Designing a minibinder against the phosphohistidine phosphatase SixA

The target was SixA from Verrucomicrobiales, with this sequence: MELILLRHGKAEDTHPQGDPPRALVDKGRKQARRAAKLLTRANFLPDIVLTSPLVRARQTAEEFCETAGLPGAVIQGWLACGMNPEQAMVELATFKDFKRVAIVGHEPDFSELIQSLIGTTSNNVEVKKGALACLQVNPPGSKGRLLFLIPPKLTECCGPEK

The starting minibinder was: DDLIEIFEKFLNNPGFSDNYRKFLEKLIKMLKNGSGEDNEKVKRIARKFIKILMKQLKEREEQ

Predicted complex (target, then binder):
């Protein structure tokens, strides 16, 4: 399985009703669209997109799928903030028949998952908002190979601004 | 048509989450409106997703 990690785009710093309803700002929506355009141009679109239930992640997934012409994302509760790397790999085994799976989620969850899969210590991997990573994995196995990690700044050249 | 009929059967199953149902409804819509090469890609995705749903349904019945 080729596992794509998309960290949600830039969101509101705060919200009157707390963390869960914090929504994407315009910059965050643009980051999601650029990620989709990059993967479209590279012929590297996922077969299915899974997303955290948090608003900012769902909005990132929606912008990504709409721009890429994909059916949409499937909400997975295990992708919420505080994702456990071992549980994530068990849950991803459900989707093993897909060649390429994208997940939309949060930090530090994604850097922790990457570091666990490639066998490195904490603080060696940085996943910025709107960044793309891809790993070769074999769920529910605990080992993987990092194929790429692309910060959002590098995706800015891949489409018109909106 | 056979894919759409199978999917409609899954939609009537109360054991599936709303997020799976929403994704499946979008796949059905794309199958009905699609043409040519894009329709074949949607069919491949749909067949894989059916396998997931059937496996999850069987696992729940064995509990």
């Amino acid at each position: 399985m080729e596992l794509i990690l998309l960290r949600h785009g830039k969101a509101e710093d705060t919200h009157p009703q707390g963390d869960p309803p914090r929504a994407l700002v315009d910059k965050g929506r643009k980051q999601a669209r650029r990620a989709a355009k990059l993967l479209t141009r590279a012929n590297f679109l996922p077969d299915i997109v899974l997303t955290s239930p948090l608003v900012r992640a769902r909005q990132t997934a929606e912008e990504f799928c709409e721009t890429a012409g994909l059916p949409g994302a499937v909400i997975q509760g295990w992708l919420a903030c505080g994702m456990n790397p071992e549980q994530a790999m068990v849950e991803l085994a459900t989707f093993k028949d897909f060649k390429r799976v994208a997940i939309v989620g949060h930090e530090p969850d994604f850097s922790e998952l990457i570091q666990s899969l490639i066998g490195t210590t904490s603080n060696n991997v940085e996943v910025k908002k709107g960044a793309l990573a891809c790993l070769q994995v074999n769920p529910p196995g605990s080992k993987g190979r990092l194929l790429f990690l692309i910060p959002p700044k590098l995706t800015e050249c891949c489409g018109p601004e909106k | 048509d056979d894919l759409i009929e199978i999917f409609e059967k899954f939609l009537n199953n109360p054991g599936f989450s709303d997020n799976y149902r929403k994704f499946l409804e979008k796949l059905i819509k794309m199958l009905k409106n699609g043409s040519g090469e894009d329709n074949e890609k949607v069919k491949r995705i749909a067949r894989k997703f059916i396998k997931i749903l059937m496996k999850q349904l069987k696992e729940r019945e064995e509990q």

All structures and binding outcomes described here were computed, not measured.

The first step combined Asn19Ser, Tyr20Phe and Ile52Asn in the binder and was predicted to impair binding. Neither the starting design nor this variant could be placed reliably on the target, so there were no contacts to explain the difference. The mutations were dropped.

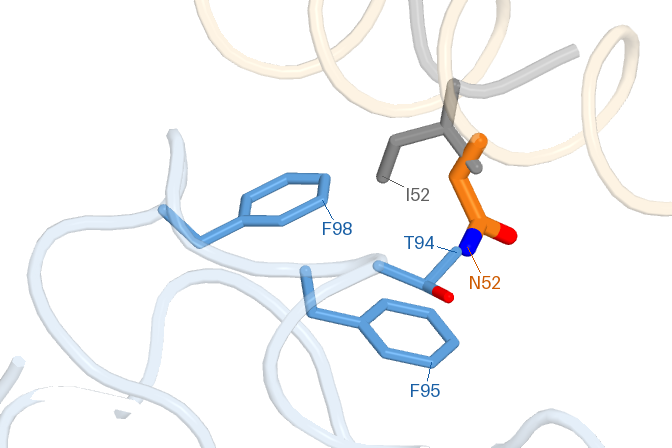
Ile52Asn with target Thr94, Phe95 and Phe98, showing the old side chain in gray, the new one in orange and target residues in blue. Here and below, any dashes link polar atoms that lie close in one sampled model; only those that persist from model to model count as bonds in the text.

Lys41Arg, in the binder's third helix, was expected to give a stronger binder, and this became the best design so far. A credible binding position now emerged, with Arg41 hydrogen bonded to the backbone of target Pro46. Arginine's broad guanidinium group may have reached that backbone more readily than lysine's amine.

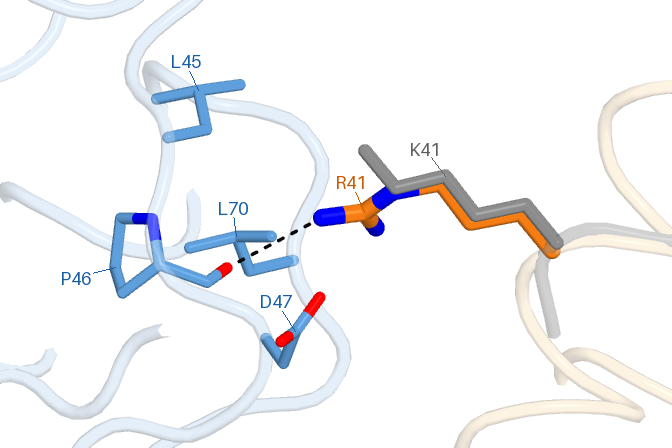
Lys41Arg with target Leu45, Pro46, Asp47 and Leu70.

Asp1Ser and Asp38Arg together were predicted to improve binding and were kept. Binder residue 1 had no lasting contact either way, whereas Arg38 made a hydrogen bond to the backbone of target Gly69 that the aspartate had lacked. That suggested a benefit from a long donor, though the mutations were not separated. Binder Asn19 also gained a backbone hydrogen bond with target Ile75, and binder Phe49 met target Val74.

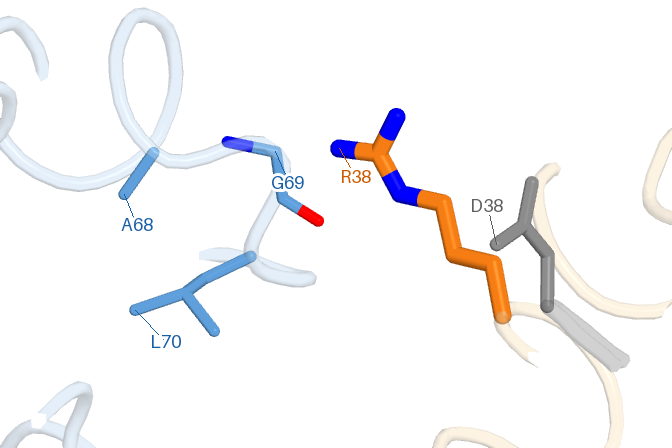
Asp38Arg with target Ala68, Gly69 and Leu70.

With Tyr20Leu, Phe23Leu and Ile52Leu, the design was expected to be a weaker binder, and it was set aside. In the binder's second helix, residue 20 lost target Val74, and residue 23 lost Pro71 and Val74, keeping only Gly72. In the third, residue 52 kept target Phe95 but let go of Thr94 and Phe98. The leucines apparently covered this largely nonpolar surface less well.

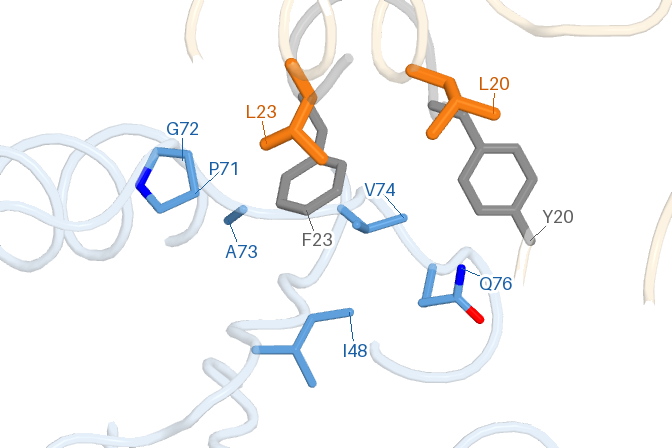
Phe23Leu and Tyr20Leu with target Ile48, Pro71, Gly72, Ala73 and Val74.

Lys26Phe with Lys51Tyr was predicted to impair binding severely and was discarded. Binder Lys26 had rested against target Pro71, and binder Lys51 had grazed target Asp97. With two flexible, charged side chains replaced by rings, no reliable complex remained to show which was responsible.

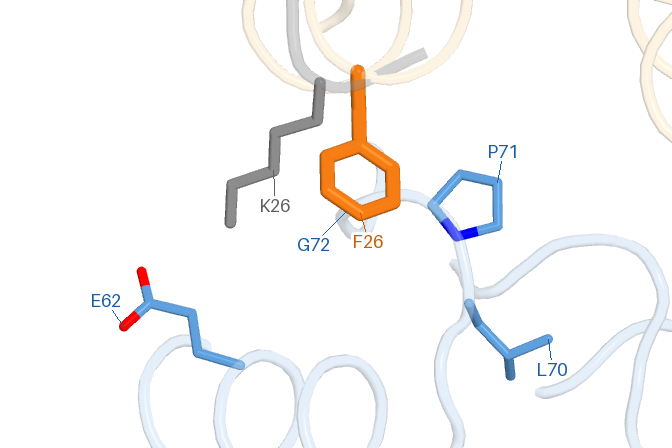
Lys26Phe with target Glu62, Leu70, Pro71 and Gly72.

Asn19Asp and Ile45Thr came next, were predicted to improve binding, and were carried forward. Binder residue 19 gave up its hydrogen bonds to target Ile75 but stayed against it. Binder Ile45 had simply leaned on target Asp47, whereas Thr45 hydrogen bonded to its backbone and touched Phe98. Threonine, with a hydroxyl and a methyl, plausibly suited this mixed site. Binder Arg41 lost its bond to target Pro46, although this design had it in a salt bridge with Asp47.

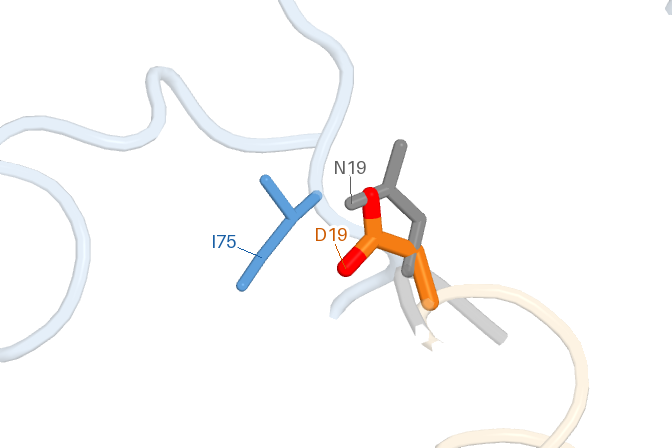
Asn19Asp with target Ile75.

Combining Lys48Ile and Ile52Gln gave what was expected to be a weaker binder, so neither was kept. Binder residue 48 still lay against target Asp97 and Phe98, but isoleucine could not replace lysine's hydrogen bond to the Asp97 backbone. Gln52 still met target Thr94 and Phe95, presumably a poorer setting for an amide than for a hydrocarbon. The salt bridge from binder Arg41 also disappeared.

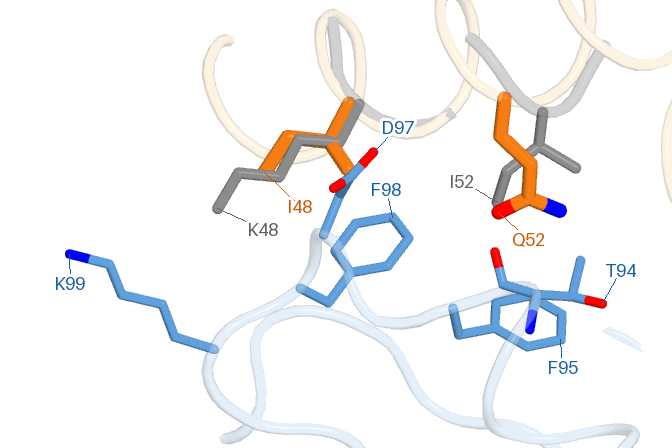
Lys48Ile and Ile52Gln with target Thr94, Phe95, Asp97 and Phe98.

The step with Met30Ser, Lys32Arg and Glu62Ala was predicted to improve binding and became the best design so far. Of these binder positions, only 30 steadily touched the target, keeping Pro71 but losing Leu70. Binder Phe23 gained target Ala73, and binder Lys26 left Pro71 to hydrogen bond with the Ala73 backbone. The small serine may have let the second helix settle differently, but its contribution was not isolated.

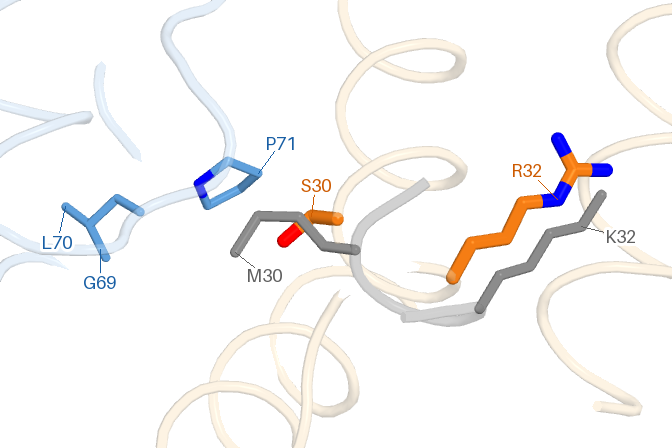
Met30Ser and Lys32Arg with target Gly69, Leu70 and Pro71.

Asp2Met and Lys9Glu left predicted binding essentially unchanged and were not adopted. Both lay in the binder's first helix, without lasting target contact before or after. Binder Val42 gained contact with target Pro71, to no evident benefit.

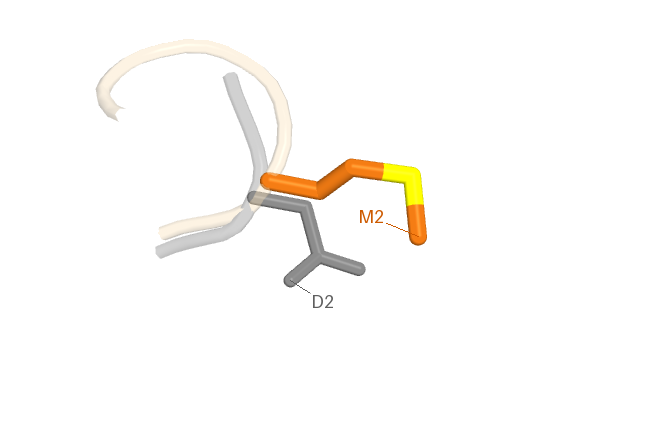
Asp2Met, with no target residue near enough to draw.

Phe23Leu, this time paired with Arg41Tyr, was expected to make a much weaker binder and was rejected. The binder's Phe23 ring had spanned target Ile48, Pro71, Gly72, Ala73 and Val74, while Arg41 only brushed target Leu45 and Leu70. The variant had no dependable placement. Losing so broad a contact was a plausible cause, but the tyrosine could also have contributed.

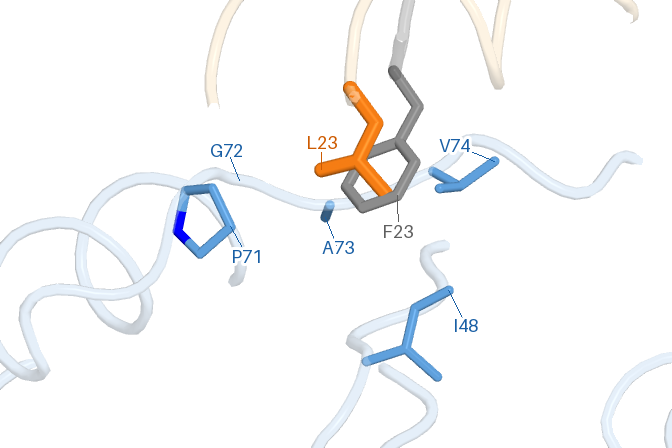
Phe23Leu with target Ile48, Pro71, Gly72, Ala73 and Val74.

Leu27Val and Ile52Val were predicted to impair binding and were dropped. The shorter binder side chains kept their target partners, Pro71 for residue 27 and Thr94 and Phe95 for residue 52. However, binder Phe23 and Ser30 lost target Pro71, and binder Lys26 lost its bond to target Ala73. Trimming the nonpolar side chains may have shifted how the helices sat.

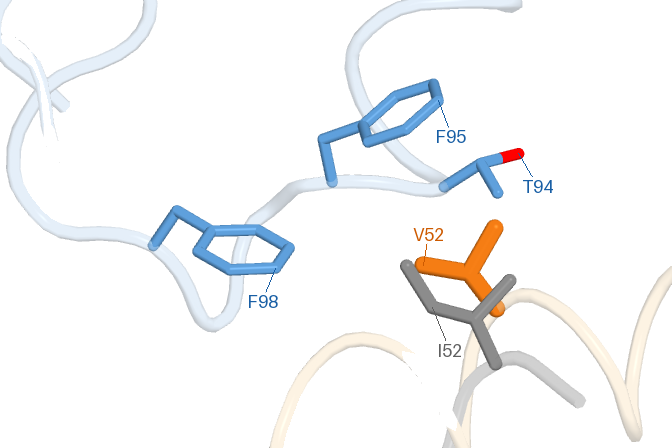
Ile52Val with target Thr94, Phe95 and Phe98.

A large loss of predicted binding followed Arg38Phe with Arg41Ile, and both were abandoned. Binder Arg38 had hydrogen bonded to the backbone of target Ala68 and lain against Gly69, with Arg41 lightly touching the target nearby. Neither replacement side chain could donate a hydrogen bond, which perhaps explained why the binder could no longer be positioned with confidence.

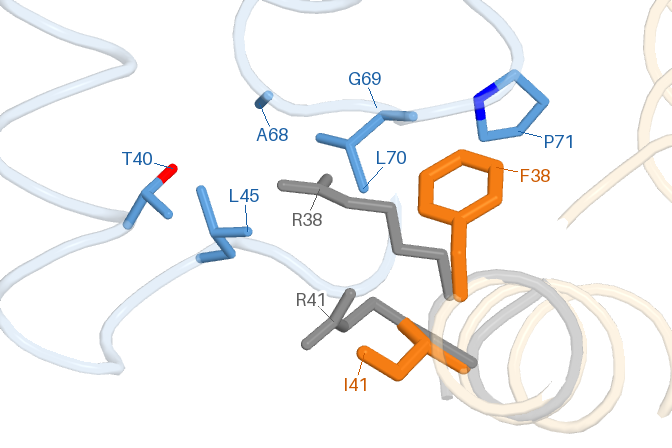
Arg38Phe and Arg41Ile, laid onto the earlier design's pose, with target Leu45, Ala68, Gly69 and Leu70.

Arg38Phe with Lys48Ala was expected to yield a far weaker binder and was not kept. Binder Phe38 only skimmed target Gly69, without the bond to Ala68. Binder Ala48 retained target Phe98 but lost Asp97, including the backbone hydrogen bond. Two polar anchors had gone at once, a likely reason for the loss.

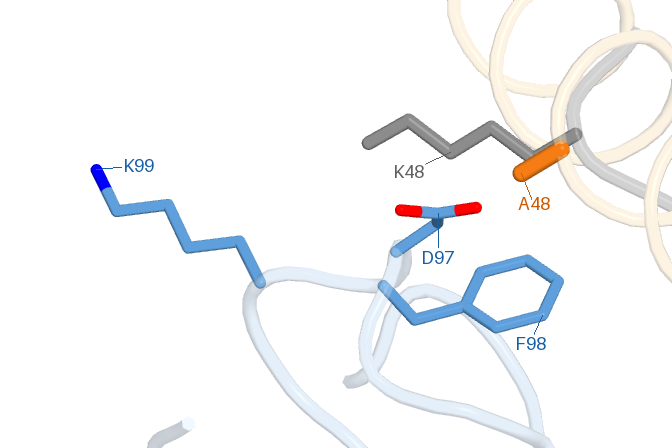
Lys48Ala with target Asp97, Phe98 and Lys99.

Gly15Leu, Tyr20Asn and Val42Ala were together predicted to impair binding greatly, and the best design so far stood. Binder residue 15, in a loop, had no steady target contact either way. Asn20 only grazed target Val74, where tyrosine had packed, and residue 42 lost its slight touch on target Pro71. Binder Phe23 also lost Pro71, and Lys26 its bond to target Ala73. Replacing a flexible glycine might additionally have strained the loop.

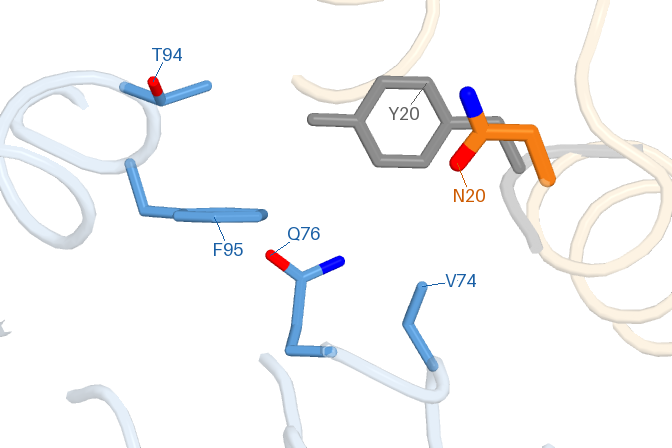
Tyr20Asn with target Val74, Gln76, Thr94 and Phe95.

Pairing Asp19Tyr with Tyr20Asn was expected to produce a much weaker binder, so the pair was discarded. Binder Tyr19 lay against target Ile75 as aspartate had, Asn20 again hardly reached target Val74, and binder Phe23 lost target Pro71. These modest changes did not explain so large a drop.

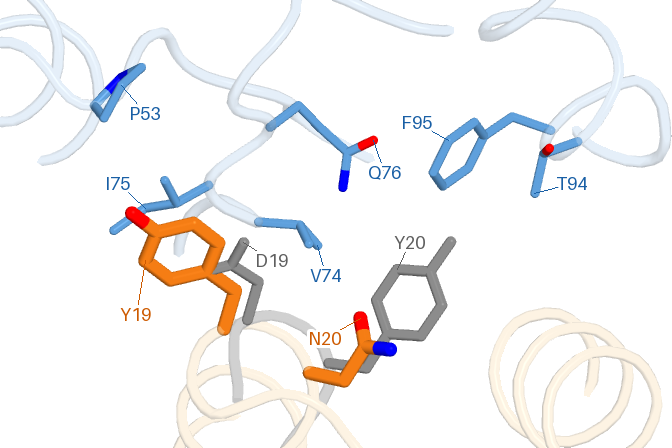
Asp19Tyr and Tyr20Asn with target Val74, Ile75 and Gln76.

Tyr20Phe, Lys26Arg and Leu27Met were predicted to impair binding substantially and were left behind. Binder residue 20 lost target Val74, while Met27 kept target Pro71. Arg26 traded the backbone bond to target Ala73 for a salt bridge with target Glu62 and contact with Pro71. Binder Phe23 lost target Ile48 and Pro71, so the new charge pair may have come at the cost of a well-seated helix.

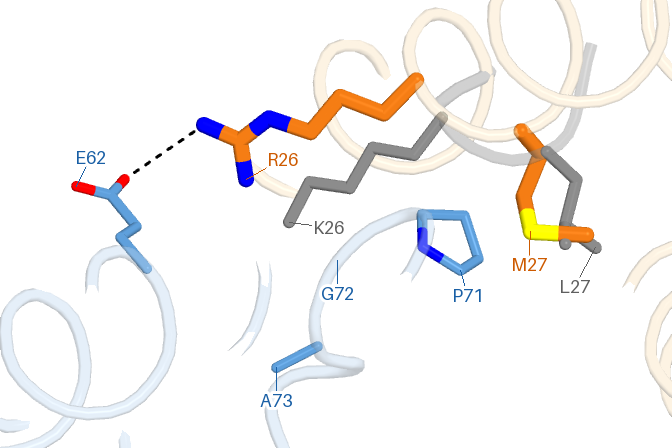
Lys26Arg and Leu27Met with target Glu62, Pro71, Gly72 and Ala73.

Leu3Lys with Tyr20Asn was expected to give a stronger binder and was kept. Binder residue 3 had no steady target contact, and Asn20 again only grazed target Val74. Binder Phe49 gained Val74 and Val42 gained target Pro71, while Phe23 lost Pro71 and Arg38 lost target Gly69. The contacts did not clearly explain the gain. Since Tyr20Asn had also appeared in two poor variants, its accompanying mutations evidently mattered.

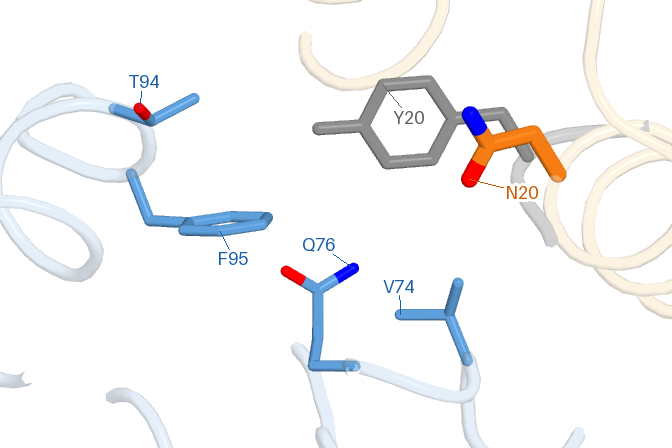
Tyr20Asn with target Val74, Gln76, Thr94 and Phe95.

That design was the best overall. It carried Asp1Ser, Leu3Lys, Asn19Asp, Tyr20Asn, Met30Ser, Lys32Arg, Asp38Arg, Lys41Arg, Ile45Thr and Glu62Ala, had a confidently modelled interface, and was expected to be a far stronger binder than the start.

Its sequence was: SDKIEIFEKFLNNPGFSDDNRKFLEKLIKSLRNGSGERNERVKRTARKFIKILMKQLKEREAQ

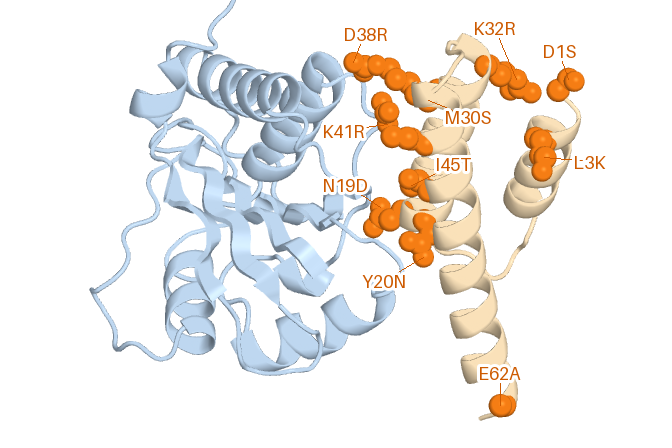
The final complex, with the target pale blue, the binder pale orange and side chains that differ from the start as orange spheres.

The predictions favored a binder whose second and third helices covered the target's Pro71 to Ile75 loop and the patch from Thr94 to Phe98. On the nonpolar side, they favored binder Phe23 across target Ile48 and Gly72 to Val74, with Phe49 also on Val74, and Ile52 against target Thr94 and Phe95. Binder Leu27, a small Ser30 and Val42 gathered around target Pro71, and Asp19 lay beside target Ile75.

On the polar side, they favored hydrogen bond donors facing the target's backbone: binder Thr45 at Asp47 and Lys48 at Asp97, with Lys51 forming a salt bridge to Asp97. Arginines at binder positions 38 and 41 and lysine at 26 were also preferred, although none was among the main contacts in the final model.

The predictions argued against shrinking binder Phe23, replacing Ile52, or exchanging those lysines and arginines for nonpolar or aromatic residues. Each of these warnings rested on combined mutations, so none established the cost of a single change.